User: The target is a bacterial addiction module antidote protein of the HigA family.

Target sequence: MKESQSITSGEILLEKFMKPHGLSQYALAKELAVSPMRISEIVRGKRAITADTALRLGIYFGTGPDYWLRIQSECDLRKARLQAGKKIAHKVKPRVVAA

Starting minibinder: SKAKVREGVRIIEDTKNEQISTLRDAFKEAGAPGLLDPYVKQLNEAFAQFKKDVAYMVRTAKPQDAKAEMNAIADKAINALKDVVLAARDRLS

A model of the two together, with the target as the first chain:
């Protein structure tokens, strides 16, 4: 198990969608009509799943695009908390709301 | 099929050339254009190896195995290209 613990959206794509269906990076890139390097960068955690990629994945896997954007947002938030969460919480106070 | 093999070779070659162009821009921006050449050589070598692997597969693969073998060969090449790109970017950091 990785001790750094920031599971990427690309790891989810690879482990939960590509491997179970026997899909290579090359084959998926062809099906999505994108560069193989985009797929390689995503699965290696070097590129985020953007709206464009989410639309393509959503059509191909039948999930819709929101599934991929939610996963990416969750990964991004987790990473931001690990990198700067305490610093942000120290600097930013909740807005006080009158009852 | 011969058309699918040619398509695959074109796709991997285009990928390699795009990465060379991207790295050239990055090395120029970093003020180190003279450091690029070894990485271009490695990218071209990875593509040359890909072509050798495809030629061997075309000669030897059973028809029912050809698609899977092409996919594996292409993934190996894509990974090799990405490894060189990562090494090149590490050189700039």
């Amino acid at each position: 198990m990785k001790e750094s613990q920031s599971i990427t959206s690309g790891e989810i794509l690879l482990e939960k969608f590509m491997k179970p269906h026997g899909l290579s990076q090359y084959a998926l890139a062809k099906e999505l009509a994108v560069s193989p390097m985009r797929i390689s960068e995503i699965v290696r955690g070097k590129r985020a799943i953007t709206a464009d990629t989410a639309l393509r994945l959503g059509i191909y896997f039948g999930t819709g695009p929101d599934y991929w954007l939610r996963i990416q947002s969750e990964c991004d938030l987790r990473k931001a908390r690990l990198q700067a969460g305490k610093k942000i919480a120290h600097k930013v106070k909740p807005r006080v709301v009158a009852a | 099929s011969k058309a699918k093999v040619r398509e695959g070779v074109r796709i991997i070659e285009d990928t390699k050339n795009e990465q060379i162009s991207t790295l050239r821009d990055a090395f120029k921006e970093a003020g180190a254009p003279g450091l690029l050449d070894p990485y271009v050589k490695q990218l071209n070598e990875a593509f040359a190896q890909f072509k050798k692997d495809v030629a061997y597969m075309v000669r030897t693969a059973k028809p029912q195995d050809a698609k899977a073998e092409m996919n594996a060969i292409a993934d190996k090449a894509i990974n090799a290209l990405k490894d060189v790109v990562l090494a090149a970017r590490d050189r700039l950091s």

Reply: All structures and effects on binding here are a model's informed guesses, not measured results.

User: Would changing the binder's Glu18 to Gln and Ile78 to Tyr help or hurt the interaction?

Reply: Hurt, badly, in the prediction. In the starting binder, Ile78 rests against the target's Tyr26 and Pro36, while Glu18 only grazes its Ser35. The new design has no reliable docked position. Tyrosine may be too large for that spot, though either replacement could be responsible.

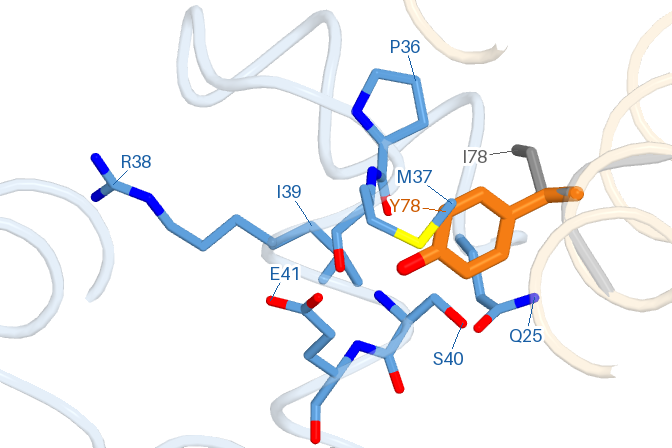
Ile78 to Tyr on the parent's pose near target Gln25, Pro36 and Met37, with the old side chain gray, the new one orange and target residues blue. The close-ups each come from a single predicted structure, whose polar contacts are dashed; the text follows the consensus of the predictions, so the two can differ.

User: I'd welcome your opinion on whether Asn71 to Leu pushes affinity up or down.

Reply: Far down, as modelled. Asn71 lightly brushes the target's Ser24, Tyr26 and Ala27, and with leucine the model cannot settle on a complex. A branched, greasy side chain may fit poorly here, but such faint contacts hardly explain so large a loss.

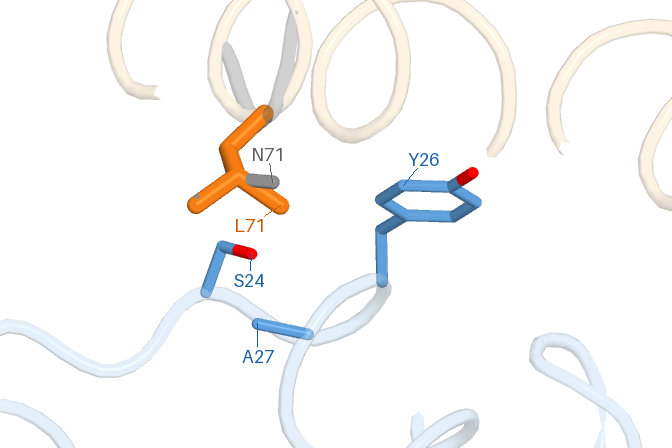
Asn71 to Leu on the parent's pose, with target Ser24, Tyr26 and Ala27.

User: Should Ile11 to Trp with Ile78 to Trp be considered a gain-of-binding design?

Reply: No, it is predicted to lose binding heavily. Both isoleucines lie against the target's Tyr26 and Pro36, and Ile11 also reaches its Lys30. With two tryptophans, no dependable pose remains, plausibly because they overcrowd a patch that is already filled.

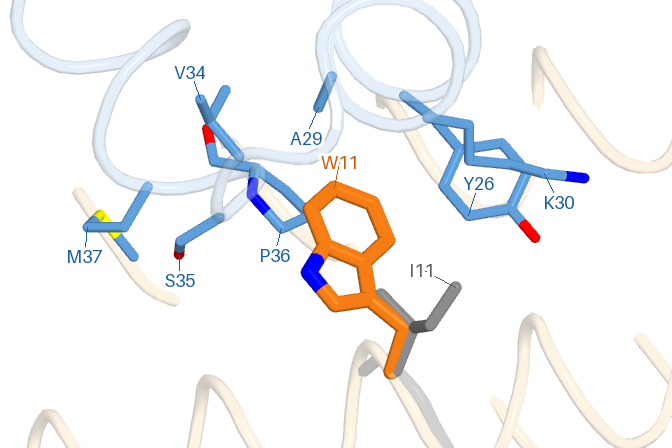
Ile11 to Trp on the parent's pose, with target Tyr26, Lys30 and Pro36.

User: Summarise the binding consequence of Gln19 to Ala with Asn71 to Glu.

Reply: Enhanced binding is predicted, and this design becomes the parent sequence. Glu71 hydrogen-bonds to the target's Ser24 and leans on its Tyr26, both of which asparagine only skimmed. Ala19 gives up most of glutamine's contact with target Met37. Elsewhere, binder Glu18 gains a hydrogen bond to target Ser35, and binder Leu86 meets target Lys46. The credit cannot be divided between the replacements.

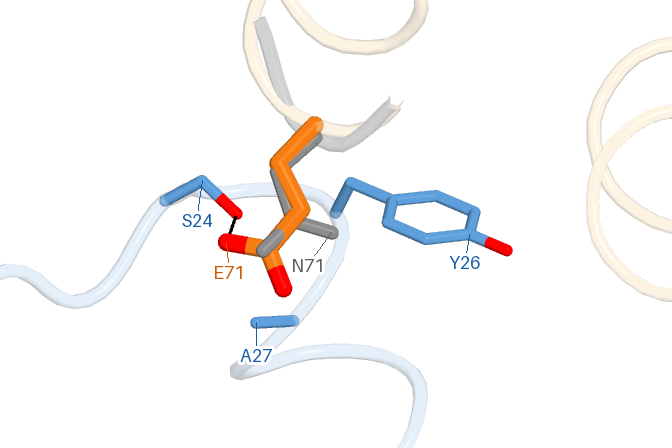
Asn71 to Glu, with target Ser24, Tyr26 and Ala27.

User: Is this binder improved by Ile78 to Lys with Lys82 to Ala?

Reply: It appears not; predicted binding worsens sharply, with no credible pose. Lysine puts a charge where Ile78 covers the target's Tyr26 and Pro36. Alanine removes the long Lys82 side chain, which lies along target Met37, Glu41 and Arg44 and forms a salt bridge with Glu41. Either change could be costly.

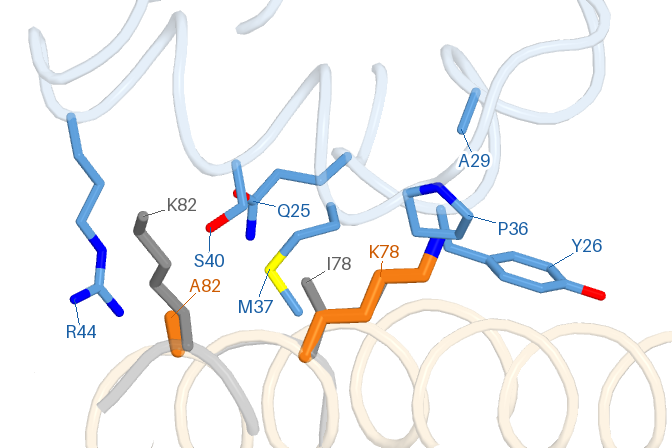
Ile78 to Lys and Lys82 to Ala on the parent's pose, with target Tyr26, Pro36, Met37 and Arg44.

User: Would Glu71 to Ala with Asn79 to Asp help or hurt?

Reply: Neither, really, by the prediction, so the parent sequence stays. Ala71 loses the hydrogen bond to target Ser24 and most contact with Tyr26. Asp79 keeps asparagine's hydrogen bond to target Gln25 and engages Arg44 through a salt bridge and a backbone hydrogen bond. Loss and gain may cancel, or both may be small.

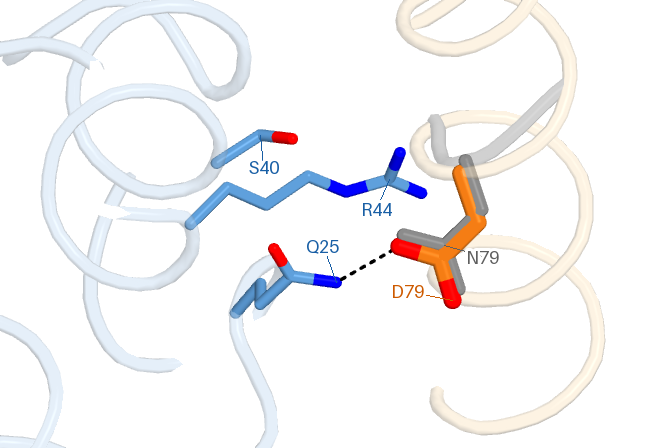
Asn79 to Asp, with target Gln25, Ser40 and Arg44.

User: Do Ala19 to Asp and Asp75 to Glu push affinity up or down?

Reply: Steeply down, the model suggests, and it cannot place the binder with confidence. Ala19 scarcely reaches target Met37, but Asp75 sits against target Ser24 and Gln25 and hydrogen-bonds to the backbone of Gln25 and Tyr26. Aspartate suits such exposed amides at the start of a helix, and glutamate may overreach them. The new charge at 19 could also contribute.

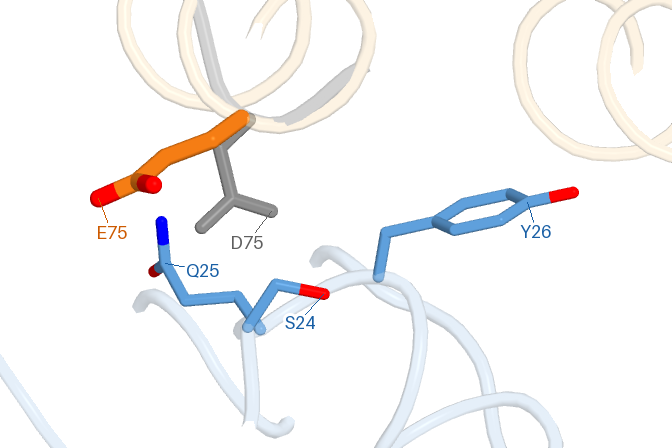
Asp75 to Glu on the parent's pose, with target Ser24, Gln25 and Tyr26.

User: Does Glu7 to Thr with Leu86 to Gly count as a gain of binding?

Reply: No, it loses binding in the prediction. Thr7 gives up the salt bridge to target Lys30 and only brushes Tyr26. Gly86 loses leucine's contact with target Lys46, and glycine also tends to loosen helices. The bridge from binder Lys82 to target Glu41 disappears too, so several losses may add up.

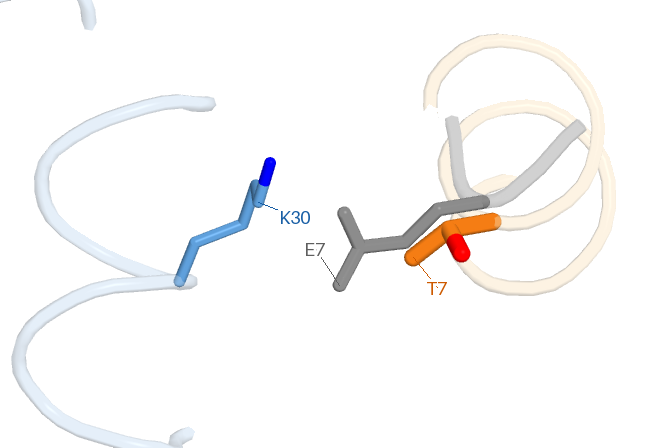
Glu7 to Thr, with target Lys30.

User: Summarise what Arg6 to Glu does to binding.

Reply: Essentially unaltered binding is expected. Neither side chain makes lasting contact with the target from this position on the binder's first helix, which probably explains why reversing the charge matters so little. The parent sequence keeps Arg6.

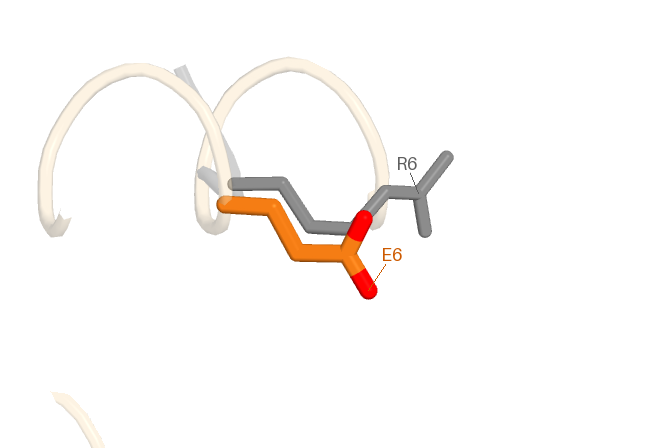
Arg6 to Glu, with no target residue close enough to be drawn.

User: Is the binder improved by Glu7 to Asp with Glu18 to Arg?

Reply: It appears not; modelled binding worsens. Asp7 preserves the salt bridge with target Lys30, whereas Arg18 loses glutamate's hydrogen bond to target Ser35 and finds no steady partner. That points toward position 18, although the shorter acid at 7 is not cleared.

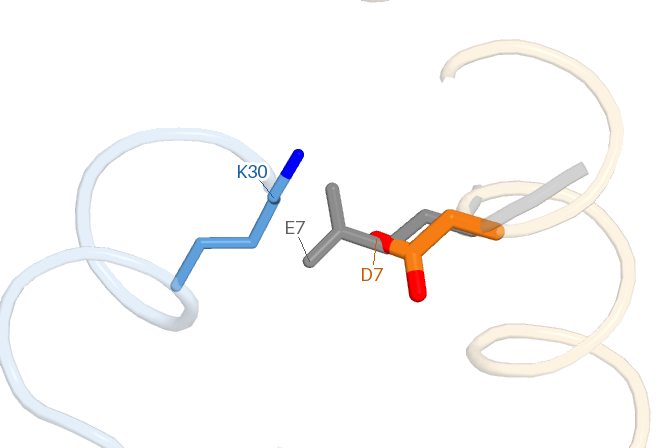
Glu7 to Asp, with target Lys30.

User: Would Ile12 to Leu with Leu86 to Met help or hurt?

Reply: Neither, it seems: predicted binding is about level, and the parent sequence stands. Leu12 settles against target Tyr26, which isoleucine only grazes, and Met86 touches target Lys46 as leucine does. Both replacements keep a hydrophobic side chain of similar size, which may be why little changes.

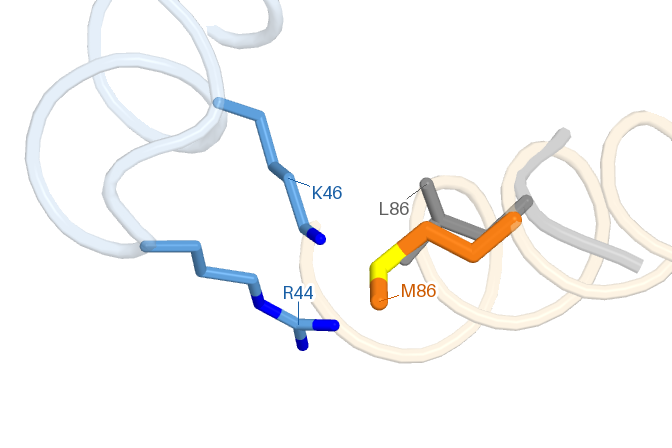
Leu86 to Met, with target Arg44 and Lys46.

User: What is your opinion of Ala19 to Ile with Asp75 to Val: affinity up or down?

Reply: Down a long way, as computed, with no trustworthy complex. Valine cannot accept the hydrogen bonds that Asp75 takes from the target's Gln25 and Tyr26 backbone. Isoleucine also adds bulk where Ala19 just reaches target Met37, so the blame cannot be assigned cleanly.

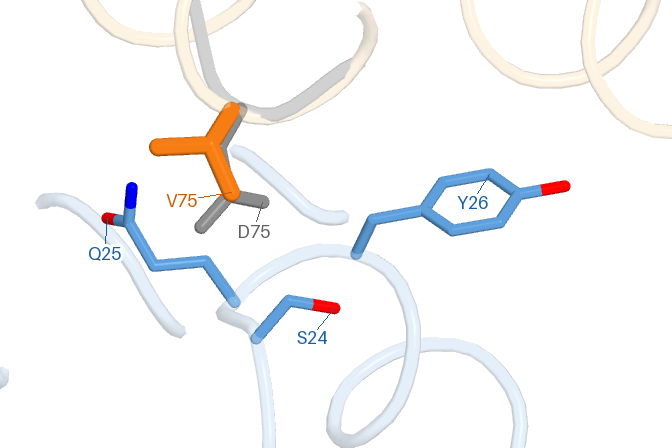
Asp75 to Val on the parent's pose, with target Ser24, Gln25 and Tyr26.

User: Should Ile11 to Val with Asp75 to Gln be considered a gain-of-binding design?

Reply: No, a large loss is predicted, and the docking becomes uncertain. Valine shortens the side chain that covers target Tyr26, Lys30 and Pro36. Glutamine is longer than Asp75 and brings no charge to the target's backbone amides. Asp75 is the common thread in three such losses, although it never changes alone.

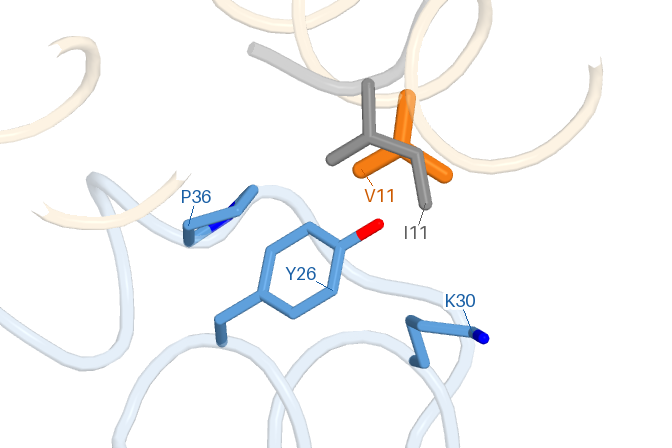
Ile11 to Val, with target Tyr26, Lys30 and Pro36.

User: Summarise the binding consequence of Asp83 to Trp.

Reply: Reduced binding, by the prediction. Asp83 forms a salt bridge with target Arg44, while tryptophan merely lies against it. Binder Asn79 gains a hydrogen bond to target Ser40, but binder Lys82 loses its bridge to target Glu41. The added surface apparently does not repay the lost charge pairing.

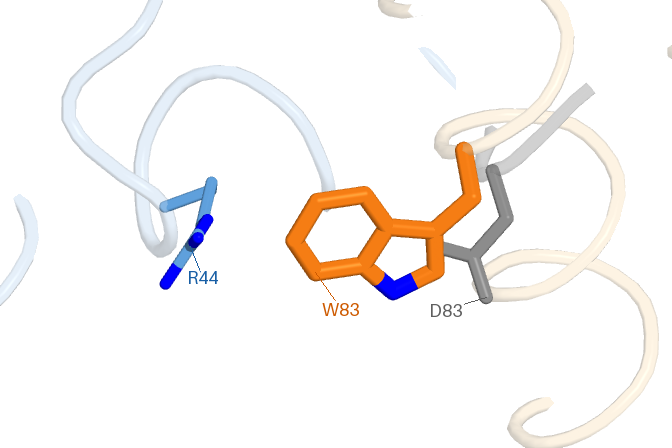
Asp83 to Trp, with target Arg44.

User: Is the binder improved by Glu7 to Tyr?

Reply: It appears not; computed binding is weaker. Tyrosine rests on target Lys30 but cannot replace the salt bridge, and binder Ile11 loses its own contact with that lysine. As the only replacement in this design, it offers the clearest sign that an acid is useful at position 7.

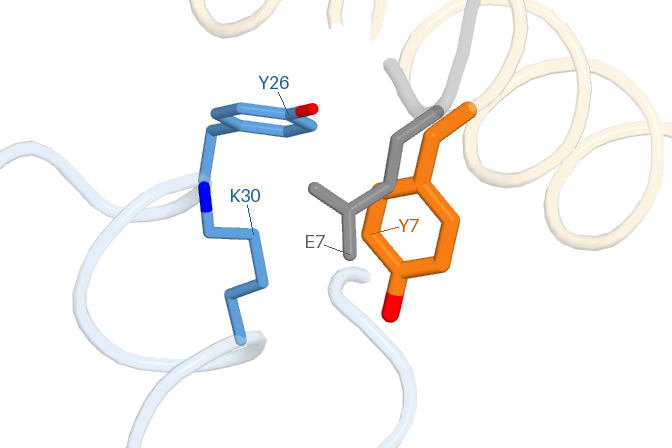
Glu7 to Tyr, with target Tyr26 and Lys30.

User: Would Ile12 to Gln help or hurt?

Reply: Hurt severely, in the model, which finds no convincing pose. Ile12's slight contact with target Tyr26 does not account for that. Since leucine is tolerated in an earlier design, a hydrophobic residue may be needed here to hold the binder's own helices together.

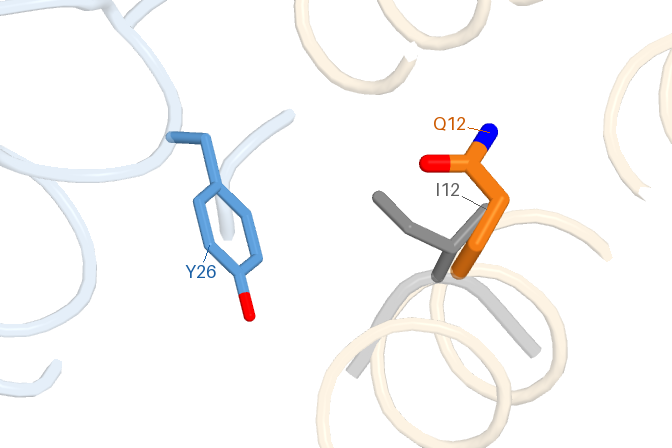
Ile12 to Gln on the parent's pose, with target Tyr26.

User: I'd welcome your view on whether Met70 to Phe with Leu86 to Glu moves affinity up or down.

Reply: Up, as predicted, making this design the parent sequence. Met70 has no steady target contact, whereas Phe70 brings its ring against target Tyr26. Glu86 trades leucine's contact with target Lys46 for a salt bridge with Arg44. Aromatic packing and charge pairing are both plausible gains, but neither is isolated.

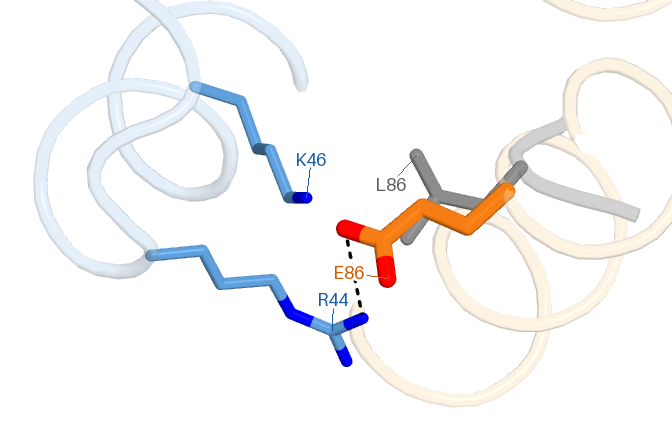
Leu86 to Glu, with target Arg44 and Lys46.

User: Should Lys82 to Met be considered a gain-of-binding design?

Reply: Yes, it gains binding in the prediction and becomes the parent sequence. Met82 keeps lysine's packing against target Met37, Glu41 and Arg44 but drops its salt bridge. Binder Arg89 now pairs with Glu41 and binder Thr22 reaches Met37, while binder Glu71 loses its hydrogen bond to target Ser24. A long, neutral side chain probably sits more comfortably between methionine and positively charged arginine.

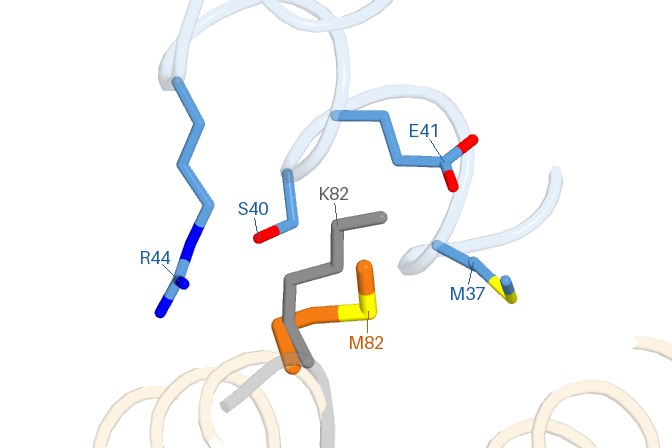
Lys82 to Met, with target Met37, Ser40, Glu41 and Arg44.

User: Summarise the binding consequence of Glu18 to His with Ile78 to Phe.

Reply: Greatly reduced binding is predicted. His18 loses the hydrogen bond to target Ser35 and most of the contact with Met37. Phe78 still meets target Tyr26 and Pro36, but no longer Gln25. Binder Glu71 regains its bond to target Ser24, yet binder Ile11 parts from target Lys30 and binder Thr22 from Met37. The ring may wedge the first helix away, though histidine could matter as much.

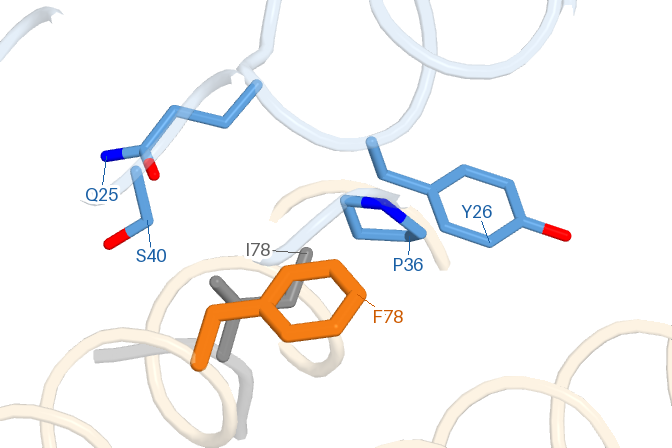
Ile78 to Phe, with target Gln25, Tyr26, Pro36 and Ser40.

User: Which design is best overall?

Reply: The one carrying Gln19 to Ala, Met70 to Phe, Asn71 to Glu, Lys82 to Met and Leu86 to Glu. It is predicted to bind far better than the starting binder, with a confidently modelled interface.

Final sequence: SKAKVREGVRIIEDTKNEAISTLRDAFKEAGAPGLLDPYVKQLNEAFAQFKKDVAYMVRTAKPQDAKAEFEAIADKAINALMDVVEAARDRLS

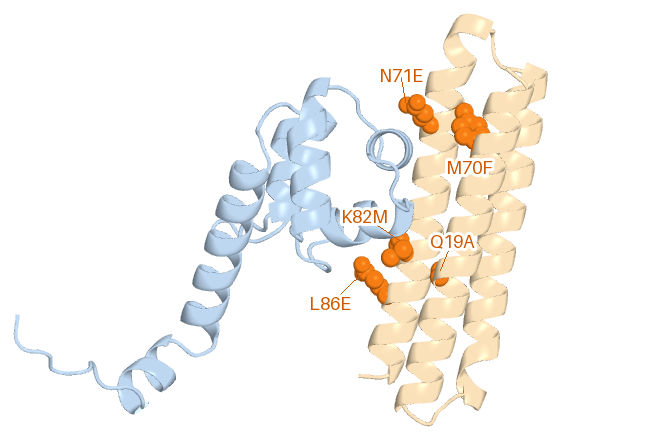
The whole final complex, with the target pale blue, the binder pale orange and side chains that differ from the start as orange spheres.

User: What does this target want from a binder?

Reply: The predictions favor a snug hydrophobic centre, built from the binder's first and third helices and bordered by well-placed charges. Binder Ile11 and Ile78 cover target Tyr26 and Pro36, with Phe70, Glu71 and Ala74 also around Tyr26. Binder Asp75 supplies a short acid for the backbone of target Gln25 and Tyr26, and Asn79 bonds to Gln25. Position 82 does best with a long, neutral side chain beside target Met37, and position 12 appears to need a hydrophobic one.

Around that centre, the predictions favor binder Glu7 facing target Lys30, Glu18 facing Ser35, Asp83 and Glu86 facing Arg44, and Arg89 facing Glu41.

They argue against aromatics in place of the acids at 7 and 83, leucine at 71 and glutamine at 12. Resizing Ile11, putting a ring or a charge at 78, and replacing Asp75 or Glu18 also look risky, although that evidence comes entirely from paired replacements.